Q: The target is the Ras-associating domain of rat sorting nexin-17.

Target sequence: EEVSLEVLLSDGQKVLVNVLTSDQTEDVLEAVAAKLDLPDDLIGYFSLFLVREKEDGAFSFVRKLQEFELPYVSVTSLRSQEYKIVLRKSYW

Starting minibinder: SEYEKFIKFLKYLAKKLKYPKSKVGNLLIDLYIDARANPEKYKGENLEEKVIERLKQFPPEESKEIFEKIKEYREQQ

Modelled complex:
Amino acid sequence: EEVSLEVLLSDGQKVLVNVLTSDQTEDVLEAVAAKLDLPDDLIGYFSLFLVREKEDGAFSFVRKLQEFELPYVSVTSLRSQEYKIVLRKSYW
Amino acid sequence: SEYEKFIKFLKYLAKKLKYPKSKVGNLLIDLYIDARANPEKYKGENLEEKVIERLKQFPPEESKEIFEKIKEYREQQ
């Protein structure tokens, strides 16, 4: 099923990507990179992370999304809480 | 447009530097992502010159390579 997934950037700006509910982390990352026209050789420097937005607006780290995860399912299974997916540079 | 020229400028430079070990490269990637996500912030004139001024704030040993790449880019235009 095709859905719209919100991914946050480092400054809190939002990017909406169309993905399948069955897309894995790499597929979602590629969709975000395509939306931003990010060159293919730079995609490997970025990762998707699950974070929790606190009441004061700061984010706390939850985990790096693993390759086997389905990001849409992972975030929506948390019952519409303050959980967000963010794109961040990752050295590894 | 000026925005499109700026995007091409940033994209070229971001591809020319090795990551993640370059502070200059990290700045350029951050700017590229910000400009793609927030085009309304990047409507002014002299956007390339503003980036160049920001780059001059790095020590020469960190920025030498990027100024060579900027020169190359402008020679291709």

All structures and outcomes here come from computation, not experiment.

What do the binder swaps Ala14Gln and Pro20Trp do?

A: Ala14 sits in the first helix and Pro20 in the following loop. The starting binder, our baseline, has no reliable pose, so their contacts are unknown. The mutant is predicted to bind worse. Its placement is also uncertain, leaving the loss unexplained.

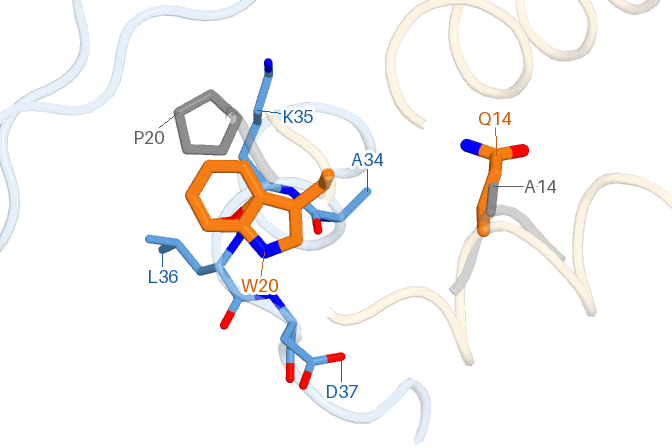
Pro20Trp and Ala14Gln with target Ala34, Lys35, Leu36 and Asp37, the old binder overlaid on the new pose (old side chains gray, new orange, target residues blue). Throughout, dashed lines are the polar contacts of just the one model drawn; the discussion ignores those that don't recur across predictions.

Q: What about Pro20Val with Asn38Arg?

A: Both are loop positions without known partners. This mutant comes out behind in the prediction, again with no trustworthy pose to interpret.

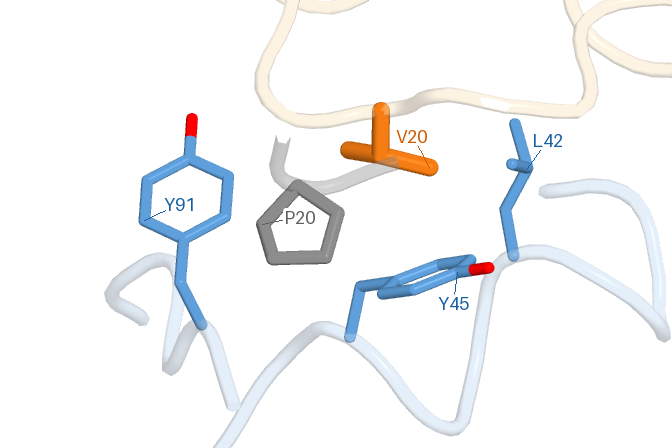
Pro20Val with target Leu42, Tyr45 and Tyr91.

Q: And Asp30Gln with Asp34Leu?

A: These remove two negative charges from the second helix, whose contacts are unresolved. The modelled interaction gets weaker, and the docking is too uncertain to say why.

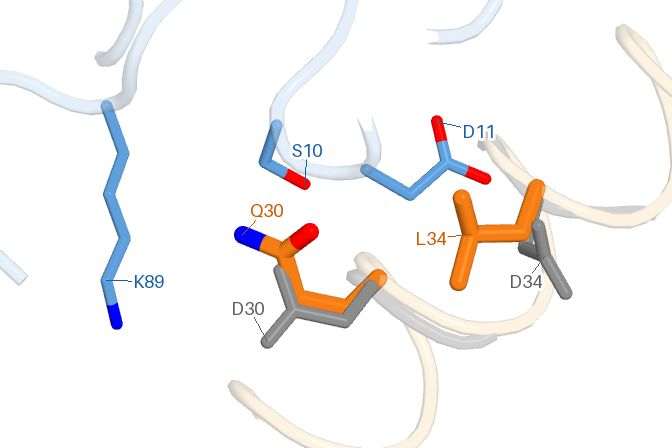
Asp34Leu and Asp30Gln with target Ser10, Asp11 and Lys89.

Q: How do Pro20Tyr and Asn26Glu fare?

A: Neither the loop proline nor Asn26, in the second helix, has an established contact. The prediction is that this mutant probably binds worse. It finds no convincing pose, and the starting sequence remains the baseline.

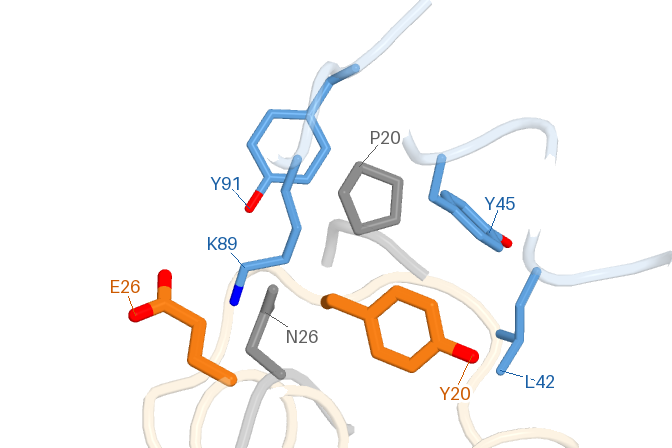
Pro20Tyr and Asn26Glu with target Leu42, Tyr45, Lys89 and Tyr91.

Q: What happens with Lys16Asn and Asn26Ser?

A: This changes one residue in each of those helices, neither with a known partner. The mutant is predicted to bind better and becomes the baseline. A pose emerges in which Ser26 hydrogen-bonds to target Lys89, while Asn16 makes no lasting contact. Serine's small hydroxyl side chain may suit the lysine's amino group, though either swap could be responsible.

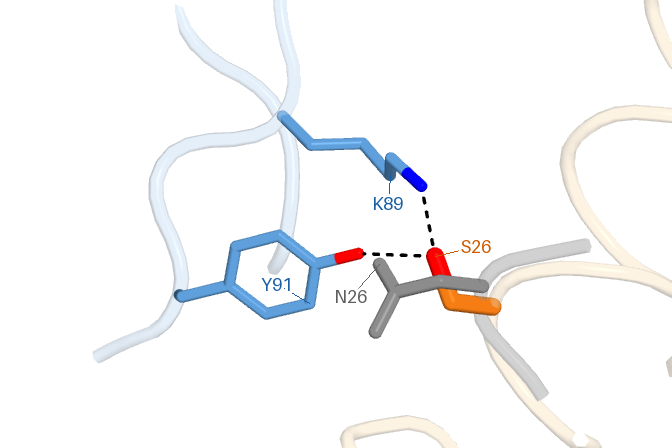
Asn26Ser with target Lys89 and Tyr91.

Q: What does Tyr32His do alone?

A: Tyr32, in the second helix, rests against target Asp37 and hydrogen-bonds to its backbone. With histidine, the modelled interaction gets much stronger, so the swap is kept. His32 bonds to the backbone of both target Leu36 and Asp37. Binder Arg36 also gains a hydrogen bond to the backbone of target Lys35 and contact with Asp37. The smaller polar ring probably fits better where this target helix ends and its backbone groups are exposed.

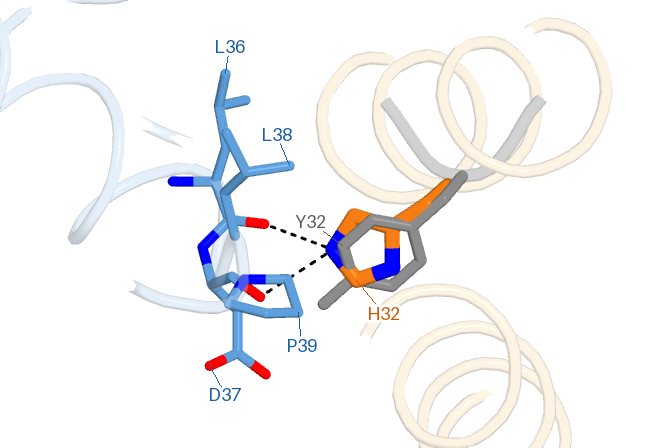
Tyr32His with target Leu36, Asp37, Leu38 and Pro39.

Q: What about Ala14Leu with Tyr19Asp?

A: Ala14 touches target Pro39, while Tyr19, in the binder's loop, has no consistent partner. The pair comes out ahead in the prediction and joins the baseline. Leu14 reaches target Leu42 as well as Pro39, and Asp19 stays unengaged. The larger side chain plausibly covers more hydrophobic surface, although its effect is not isolated. Meanwhile, binder Lys11 loses contact with target Pro39, and binder Ile33 with target Leu38.

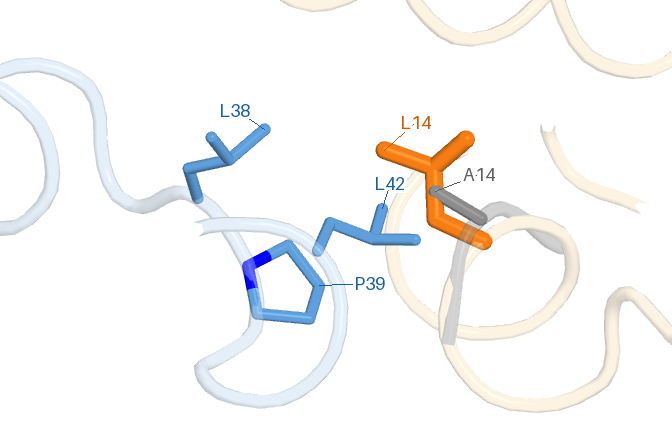
Ala14Leu with target Leu38, Pro39 and Leu42.

Q: And Lys21Arg with Ala37Val?

A: Lys21, in the loop, lies against target Tyr45 and Tyr91. Ala37, ending the second helix, makes a backbone hydrogen bond to target Gln13. The mutant is predicted to bind slightly better, and both swaps carry forward. Arg21 adds target Trp92 to the tyrosines, and Val37 nestles against target Leu9 and Gln13. Arginine's flat, charged tip suits aromatic rings, but any gain may be partly offset because binder Arg36 loses its bonds to the backbone of target Lys35 and Leu36.

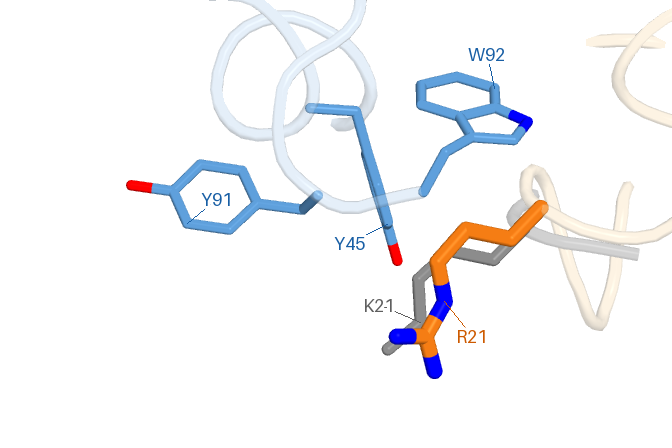
Lys21Arg with target Tyr45, Tyr91 and Trp92.

Q: How do Ser26Glu and Asp30Trp compare?

A: Both existing residues hold target Lys89, Ser26 by a hydrogen bond and Asp30 by a salt bridge. The modelled interaction gets much weaker, so the baseline stands. Glu26 turns to target Tyr91, and Trp30 only grazes target Asp11. Binder Asp34 gains a bond to target Gln13, but binder Ile29 loses target Leu42 and Phe46, and Ile33 also loses Phe46. Releasing the lysine may unseat the helix from this hydrophobic patch.

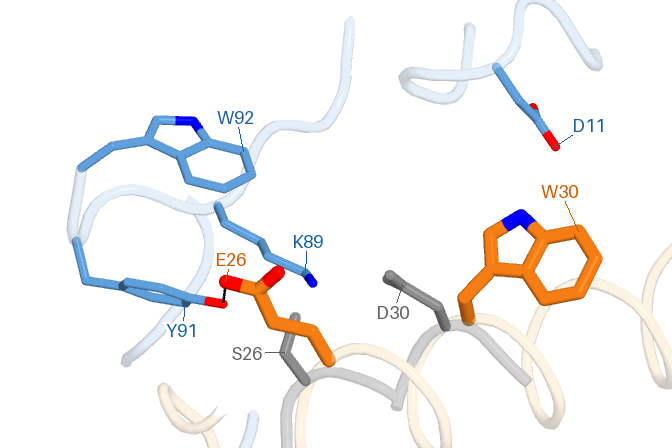
Ser26Glu and Asp30Trp with target Asp11, Lys89, Tyr91 and Trp92.

Q: What follows from Lys11Ala and Ile29Arg?

A: Lys11, in the first helix, forms a salt bridge with target Asp37. Ile29, in the second, presses against target Leu42 and Phe46. This mutant comes out far behind in the prediction and can no longer be placed reliably. Putting a charge on a hydrophobic patch is a likely cause, but removing the salt bridge could matter too.

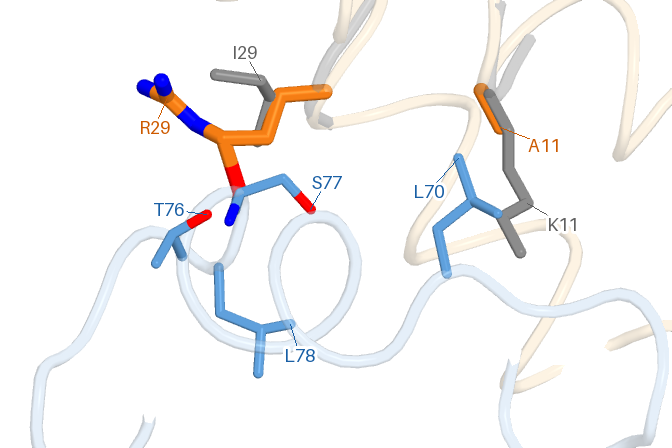
Ile29Arg and Lys11Ala with target Leu70, Thr76, Ser77 and Leu78, the old binder overlaid on the new pose.

Q: What about Ser26Asn with Arg36Lys?

A: Ser26 bonds to target Lys89, and Arg36, in the second helix, lies along target Leu36 and Asp37. Predicted binding is about the same, and the baseline is unchanged. Asn26 bonds to target Lys89 and Tyr91, while Lys36 keeps the arginine's contacts and adds a salt bridge to Asp37. Binder Ile29 loses target Phe46, perhaps cancelling those gains. Asparagine thus seems tolerable at position 26 in this setting.

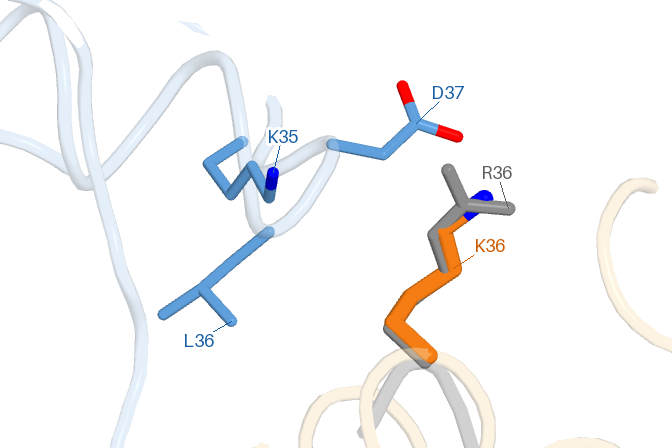
Arg36Lys with target Lys35, Leu36 and Asp37.

Q: And Arg21Leu with Val37Leu?

A: Arg21 contacts target Tyr45, Tyr91 and Trp92, and Val37 contacts target Leu9 and Gln13. The mutant is predicted to bind worse. On the target, Leu21 now meets Tyr45 and Lys89, while Leu37 trades Leu9 for Leu36. Binder Ile29 picks up Lys89, but Ser26 loses its bond there, and both Ile29 and Ile33 leave target Phe46. The second helix appears to shift, which either swap might cause.

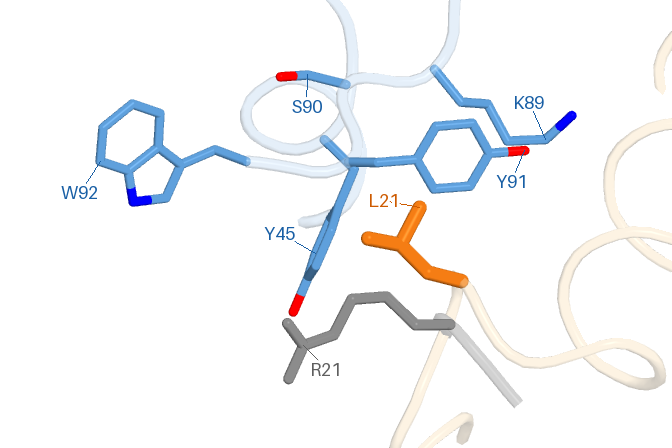
Arg21Leu with target Tyr45, Lys89, Ser90, Tyr91 and Trp92.

Q: What if Arg21Leu is paired with Asn38Leu instead?

A: In the baseline, Arg21 lies on the aromatic cluster and Asn38 hydrogen-bonds to target Gln13. Here the modelled interaction gets much weaker. Leu21 touches target Tyr45, Lys89 and Tyr91 but misses Trp92. Leu38 touches Gln13 with a side chain that cannot hydrogen-bond. The Ser26 bond and both isoleucine contacts with target Phe46 vanish again, suggesting that the shared Arg21Leu disturbs them, with the lost Gln13 bond a possible extra cost.

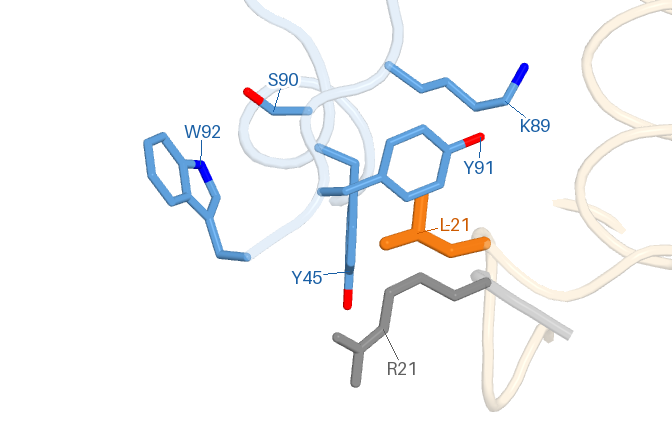
Arg21Leu with target Tyr45, Lys89, Ser90, Tyr91 and Trp92.

Q: What do Arg21Lys and His32Phe do?

A: Arg21 has its aromatic partners, and His32 bonds to the backbone of target Leu36 and Asp37. The mutant comes out behind in the prediction. Lys21 keeps the tyrosines and makes a backbone hydrogen bond to target Trp92. Phe32 leans on target Asp37 and Leu38 without bonding, and binder Arg36 loses Asp37. New hydrogen bonds from binder Pro20, Ser26 and Asp34 apparently do not compensate. Losing histidine's polar ring is a plausible cause, consistent with its advantage over tyrosine, though Arg21Lys may contribute.

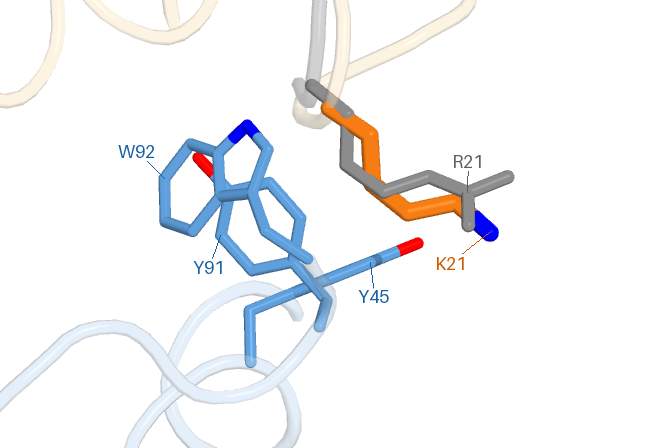
Arg21Lys with target Tyr45, Tyr91 and Trp92.

Q: Which design is best overall?

A: The baseline carrying Ala14Leu, Lys16Asn, Tyr19Asp, Lys21Arg, Asn26Ser, Tyr32His and Ala37Val. It is predicted to bind far better than the start, with a confidently modelled interface.

Final sequence: SEYEKFIKFLKYLLKNLKDPRSKVGSLLIDLHIDARVNPEKYKGENLEEKVIERLKQFPPEESKEIFEKIKEYREQQ

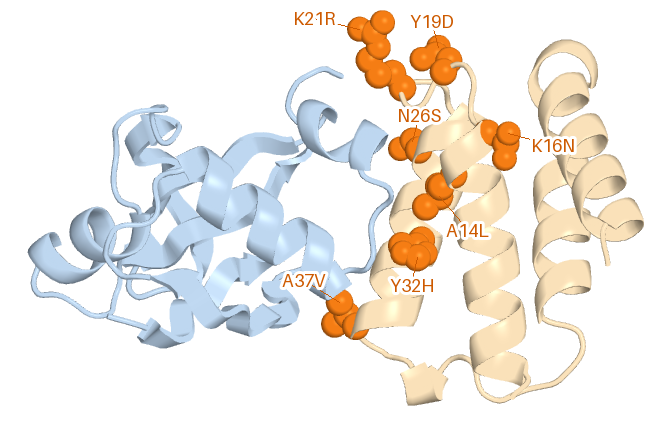
The whole final complex, target pale blue and binder pale orange, with side chains that differ from the start as orange spheres.

Q: What does this target want from a binder?

A: The predictions favor a hydrophobic center ringed by polar contacts. Binder Ile29 and Ile33 together cover target Leu36, Leu38, Leu42 and Phe46, with binder Leu14, Pro20 and Val37 extending the nonpolar surface. The clearest single preference is histidine at 32, bonding to the target backbone.

Around that center, they favor arginine at 21 against target Tyr45, Tyr91 and Trp92, and a small, neutral hydrogen-bonding residue at 26 plus aspartate at 30 for target Lys89. Binder Lys11 pairs with target Asp37, and binder Asn38 with target Gln13, while position 36 seems to accept arginine or lysine. These preferences are less certain because they come from paired swaps.

With the same caveat, the predictions argue against a charge at 29, leucine at 21 or 38, larger aromatic rings at 32, and bulky replacements at 26 and 30 that abandon target Lys89.